# Editing an antibody Fv against Selenoprotein W

The starting design was an antibody Fv that sat across a mostly helical face of Selenoprotein W, with VH making most of the contacts.

Target sequence: MQLCILIIINIVAYLRLKTELEDQFDDLKFEVEATRSVTGYFEVSVNGKLVHSKKGGDGYVDSPSKLEKIVKAVEAAQ

Starting design: VH: EVQLQQSGAELVKPGASVKLSCTASGFTYTNFQIHWVKQRPEKGLEWIGRIILARGQTKYDPKFQDKATITADTSSNTAYLQLSSLTSEDTAVYYCAGAYGLELDYWGQGTTLTVSS VL: DIQMTQSPASLSASVGETVTITCRASGNVNNILAWYQQKQGKSPQLLVYNANTLADGVPSRFSGSGSGTQYSLKINSLQPEDFGSYYCQHVYIYPRTFGGGTKLEIK

All structures and binding effects here were computed, not measured in a laboratory. Numbering runs sequentially along each chain. Binder residues are marked VH or VL, and unmarked residues belong to the target.

CDR-H1 lay against P64, S65 and E68, while CDR-H2 reached Q24, F25 and E75. VH R50 and VL R96 formed salt bridges with D23. CDR-H3 covered the stretch from R16 to D23, and CDR-L1 touched L15 and T19. Each step was built on and compared with the reference, the best design so far.

## Step 1: VH N31->L + VH Q33->Y + VL N30->E

This variant was predicted to bind worse, so the start remained the reference. VH L31 reached V71 but lost the backbone hydrogen bond to E68. VH Y33 gained hydrogen bonds to D23 and Q24, while VH Q57 lost its bond to the Q24 backbone. VL E30 still touched L15, a greasy neighbour that probably suited a charge poorly.

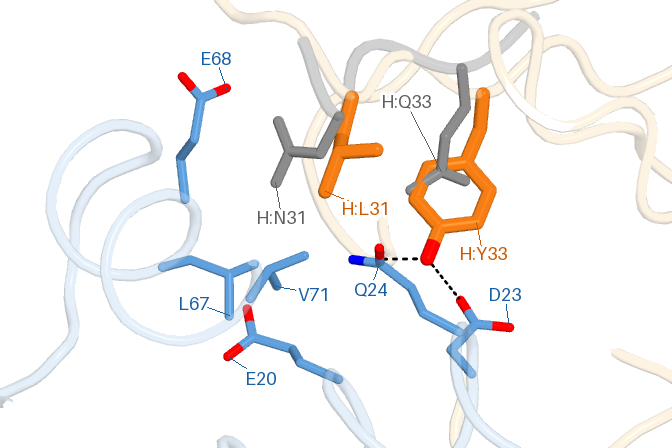
VH N31->L and VH Q33->Y near D23, Q24, E68 and V71, with old side chains gray, new ones orange and target residues blue. Throughout, dashed lines are the polar contacts of just the one model drawn; the text counts only contacts that most of the models share.

## Step 2: VH T30->L + VH G101->N + VH L102->M

Predicted binding was far weaker, and the edits were dropped. VH T30 had hydrogen-bonded to E68, and VH L102 had rested against R16, T19, E20 and D23. Leucine lacks threonine's hydroxyl, but the variant could not be placed reliably, so any explanation is a guess.

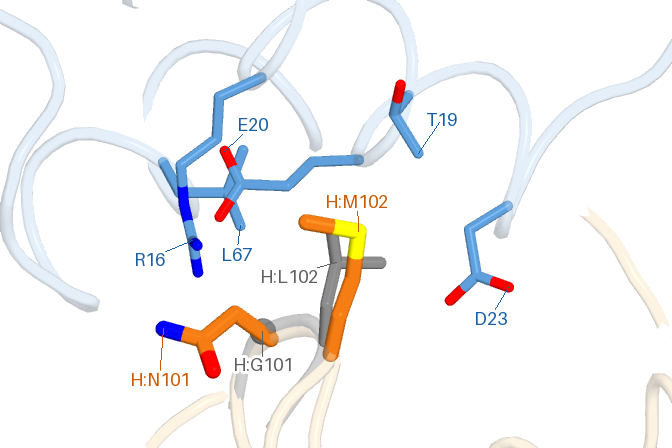
VH L102->M and VH G101->N with R16, T19, E20, D23 and L67.

## Step 3: VH Q57->K + VH G101->T

Predicted binding was about the same, and the reference stayed. VH K57 traded a hydrogen bond to the Q24 backbone for a salt bridge with D26. VH T101 bonded to R16 and settled against E20 and L67, which glycine had only grazed. Losses may have offset these gains: VH N31 switched from E68 to Q24, and VL I32 left T19.

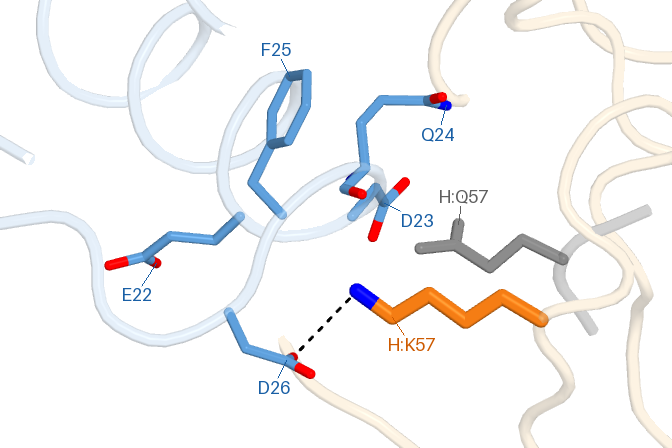
VH Q57->K beside the target stretch from E22 to D26.

## Step 4: VH Q57->K + VH G101->T + VL N30->W

The modelled interaction got stronger, and this became the reference. VH K57 again paired with D26, now also bonding to the D23 backbone, and VH T101 repeated its contacts. Only VL N30->W separated this design from step 3, so it earned the credit in this background. Asparagine had touched L15 alone, whereas tryptophan spanned I11 and L15, probably burying more hydrophobic surface.

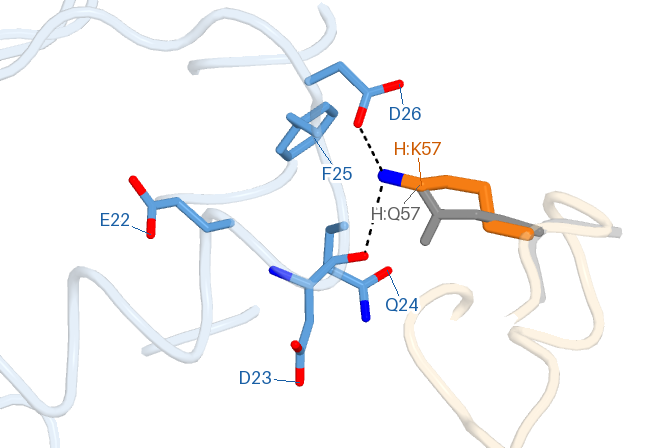
VH Q57->K near D23 and D26, with the old binder laid onto the new pose.

## Step 5: VH Y29->H + VH K57->H + VH L102->W

These edits were predicted to bind far worse and were discarded. VH H29 kept the tyrosine's neighbours, but VH H57 lost the D26 salt bridge and the D23 backbone bond, resting on Q24 instead. VH W102 kept R16 while losing T19 and E20, which suggests the indole fitted poorly there.

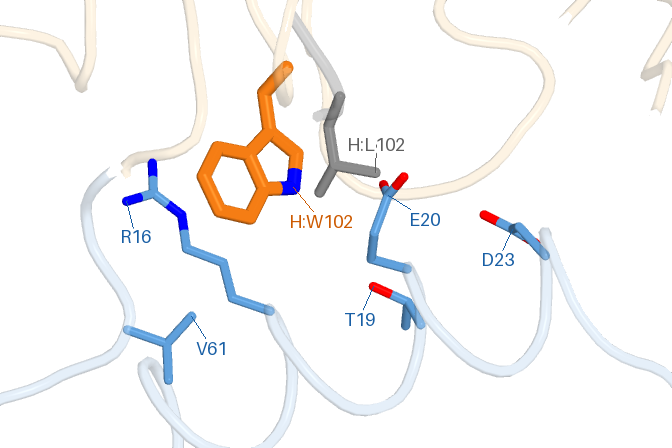
VH L102->W with R16, T19, E20 and D23.

## Step 6: VH A54->R + VL I32->F

Predicted binding was weaker, leaving the reference unchanged. VH R54, like the alanine before it, found no lasting partner. VL F32 added T19 to the existing L15 and R16 contacts, while VH R55 lost its packing against Q24. These small changes did not clearly explain the result.

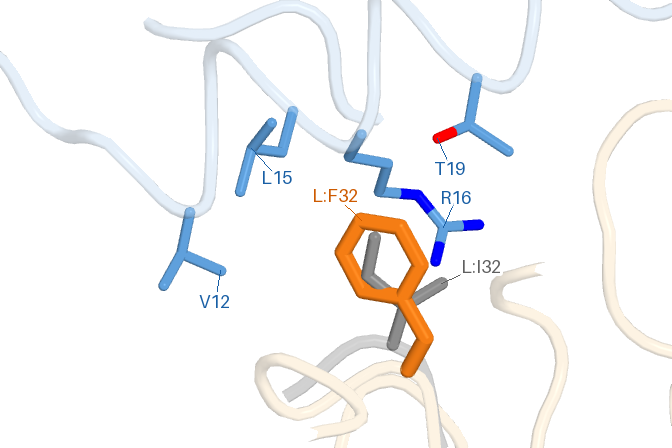
VL I32->F with V12, L15, R16 and T19.

## Step 7: VH R50->Y + VH L102->F

The modelled interaction got weaker, and neither edit was kept. VH F102 touched the same residues as leucine. VH Y50 lay against D23 and bonded to its backbone, but the salt bridge was gone, as was the VH Q33 bond to D23. Poorer pairing with that carboxylate was a plausible cost.

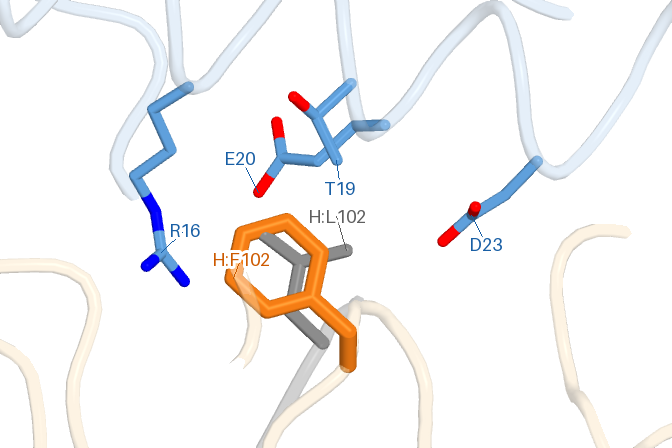
VH L102->F with R16, T19, E20 and D23.

## Step 8: VH N31->H + VL N31->P + VL I32->F

This combination was predicted to bind better and became the reference. VH H31 kept the asparagine's Q24 contacts, extended to P64, L67, E68 and V71, and hydrogen-bonded to the P64 backbone. A polar ring plausibly suited that mix of greasy and polar groups. VL P31 and VL F32 both closed onto V12, widening the hydrophobic contact. No edit was isolated, and VL F32 had also appeared in the unsuccessful step 6.

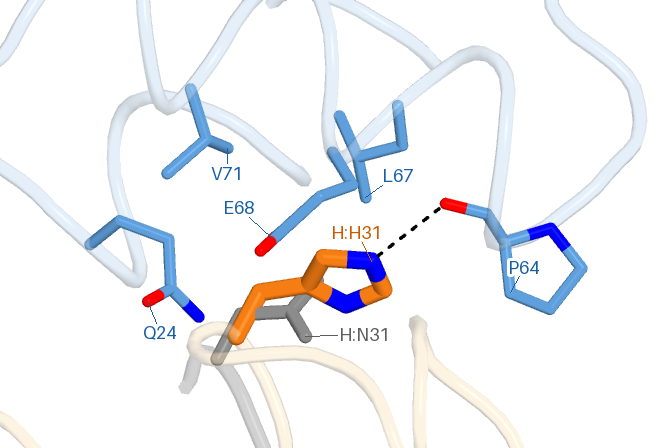
VH N31->H among Q24, P64, L67, E68 and V71.

## Step 9: VH A54->R + VH Y100->N

Predicted binding was stronger, and both edits entered the reference. Unlike in step 6, VH R54 formed a salt bridge with E75, so its usefulness seemed to depend on the surrounding residues. VH N100 kept the tyrosine's P64 contact, and neighbouring VH T101 gained P64 and L67, perhaps because the smaller side chain left room. Either edit could have mattered.

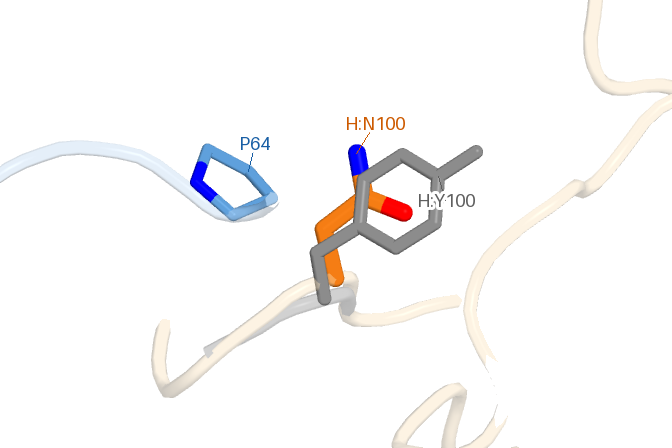
VH Y100->N next to P64.

## Step 10: VH Y29->D + VL W30->Y

The modelled interaction got much weaker, and the pair was dropped. VH D29 lost S65 and put a negative charge close to E68, where repulsion was likely. VL Y30 touched V12 but gave up I11 and L15, the surface tryptophan had covered.

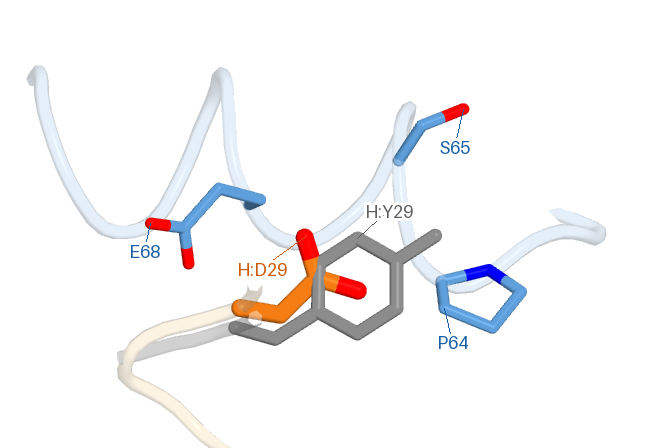
VH Y29->D with P64, S65 and E68.

## Step 11: VH Y29->L + VH T101->A

This variant was predicted to bind far worse, so the reference held. VH L29 kept P64 and E68 but missed S65. Without a hydroxyl, VH A101 lost the R16 hydrogen bond, and it no longer reached P64 or L67. The salt bridge from VH R54 to E75 also disappeared, suggesting the effects spread beyond the edited sites.

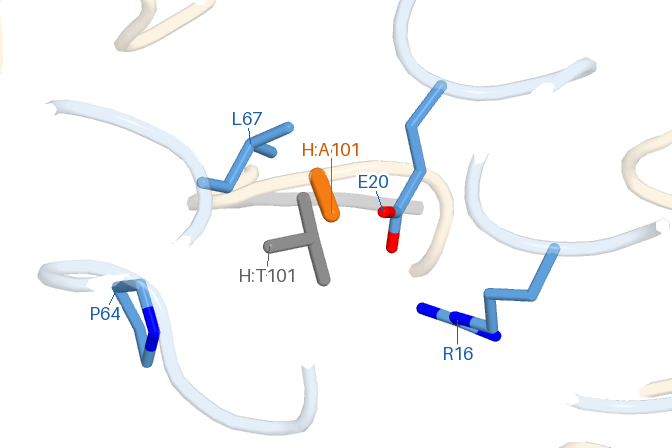
VH T101->A with R16, E20, P64 and L67.

## Step 12: VH K57->L + VH N100->Y + VL F32->P

Predicted binding was far weaker, and nothing was carried forward. Lysine's amine had paired with D26 and bonded to the backbone of E22, D23 and F25, whereas VH L57 merely brushed Q24. VL P32 lost V12 and L15, and VH R50 lost its D23 salt bridge. These losses seemed likelier causes than the restored VH Y100, which still touched P64.

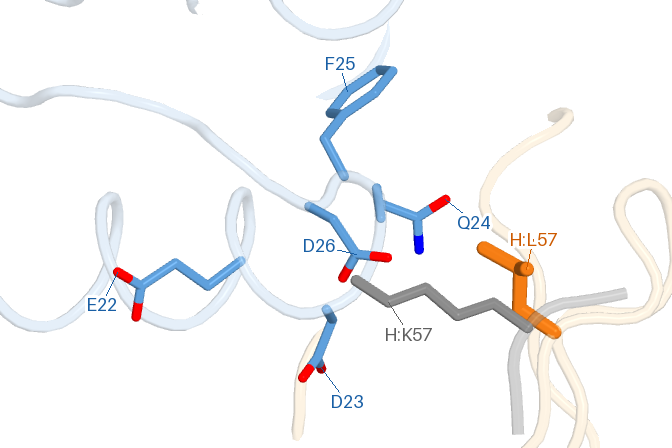
VH K57->L beside the target stretch from E22 to D26.

## Step 13: VH R55->N + VL Y92->A + VL R96->E

The modelled interaction became far weaker, and the edits were rejected. The binder shifted on the target. VH N55 bonded to the D23 backbone, giving up Q24, F25 and E75. VL E96 paired with R16 instead of D23, so the charge reversal may have driven the shift. VL A92, like the tyrosine, made only glancing contact.

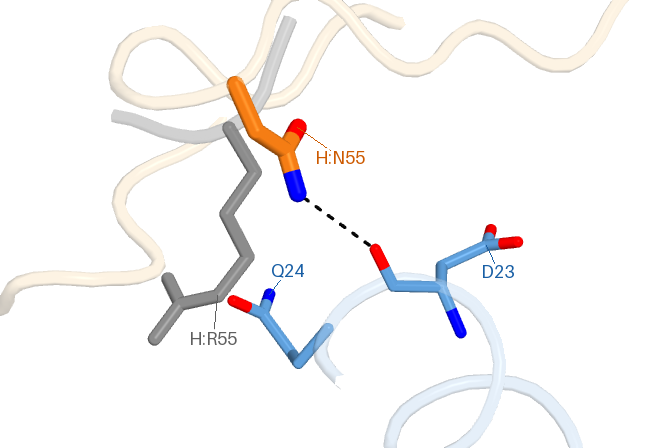
VH R55->N near D23 and Q24, with the old binder laid onto the new pose.

## Step 14: VH L102->Y + VL P31->M

This pair was predicted to bind much worse and was set aside. VH Y102 kept leucine's contacts and added hydrogen bonds to the R16 and E20 backbone. However, VH T101 lost its hold on those same residues, possibly crowded by the ring. VL M31 lost proline's V12 contact and found no stable replacement.

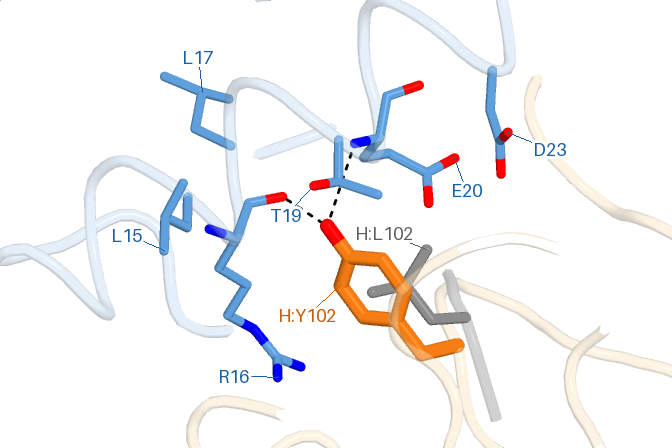
VH L102->Y with R16, T19, E20 and D23.

## Step 15: VH H31->L + VH R55->Y + VL V91->L

Predicted binding was much weaker, and the reference stood. VH L31 kept only Q24 and V71, with none of histidine's hydrogen bonds. VH Y55 hydrogen-bonded to E75, but neither it nor VH R54 formed a salt bridge there, probably a costly loss. VL L91 grazed T19 just as valine had.

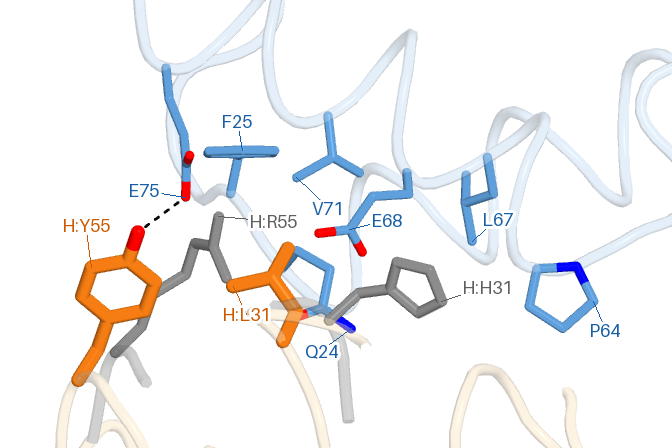
VH H31->L and VH R55->Y with Q24, F25, P64, V71 and E75.

## Step 16: VH Y29->K + VL F32->Y + VL R96->S

The modelled interaction was far weaker, and these edits were dropped too. They removed the ring against P64, added a hydroxyl near hydrophobic V12 and L15, and took a positive charge away from D23. No trustworthy pose emerged, so the cause remained uncertain.

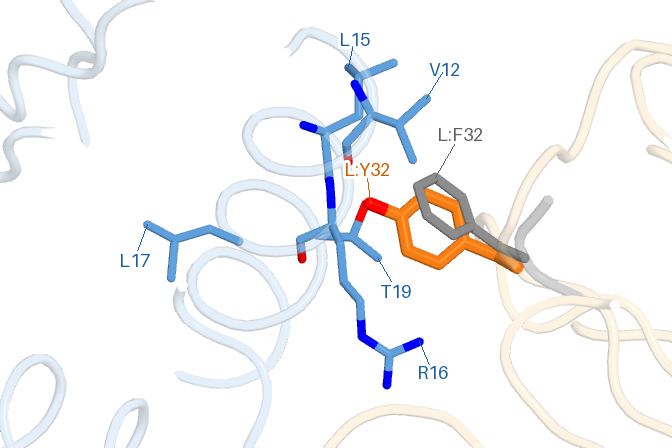
VL F32->Y near V12, L15 and R16, with the variant laid onto the earlier design's pose.

## Step 17: VH Y29->L + VH I52->A + VH R55->S

This design was predicted to bind far worse and was not kept. VH L29 again missed S65. VH A52 and VH S55 made no lasting contact, apparently too short to reach Q24, F25 or E75 as their predecessors had. VH H31 also came away from P64.

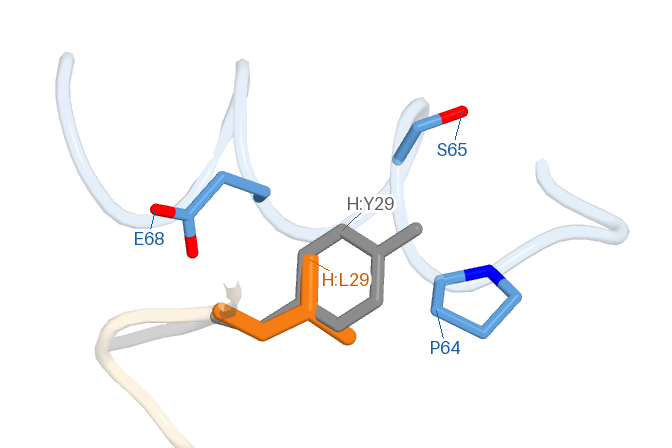
VH Y29->L with P64, S65 and E68.

## What the predictions favor for this target

The best design came from step 9. It was predicted to bind far better than the start, with a confidently modelled interface. It carried VH N31->H + VH A54->R + VH Q57->K + VH Y100->N + VH G101->T + VL N30->W + VL N31->P + VL I32->F.

Final design: VH: EVQLQQSGAELVKPGASVKLSCTASGFTYTHFQIHWVKQRPEKGLEWIGRIILRRGKTKYDPKFQDKATITADTSSNTAYLQLSSLTSEDTAVYYCAGANTLELDYWGQGTTLTVSS VL: DIQMTQSPASLSASVGETVTITCRASGNVWPFLAWYQQKQGKSPQLLVYNANTLADGVPSRFSGSGSGTQYSLKINSLQPEDFGSYYCQHVYIYPRTFGGGTKLEIK

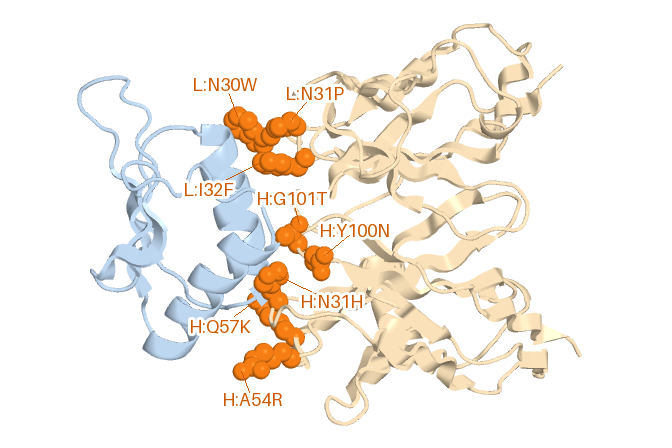
The final complex, with the target pale blue, the binder pale orange and side chains that differ from the start shown as orange spheres.

The predictions favored long, positive side chains against the target's acids: VH R50 and VL R96 at D23, VH K57 at D26, and VH R54 and VH R55 at E75. The basic R16 took polar partners, namely VH E103, VH T101 and VL N50.

The I11, V12 and L15 patch favored hydrophobic rings. VL W30 had the clearest support, with VL P31 and VL F32 beside it. Around P64 and E68, the preferred set was aromatic VH Y29, hydrogen-bonding VH T30 and VH H31, while VH I52 and VH L102 supplied aliphatic contact with Q24 and T19 respectively.

Most edits came in groups, so the warnings are inferences. The predictions argued against removing the positive charges facing D23, D26 and E75, placing an acid near E68, replacing VH Y29, or putting an aromatic ring in place of VH L102.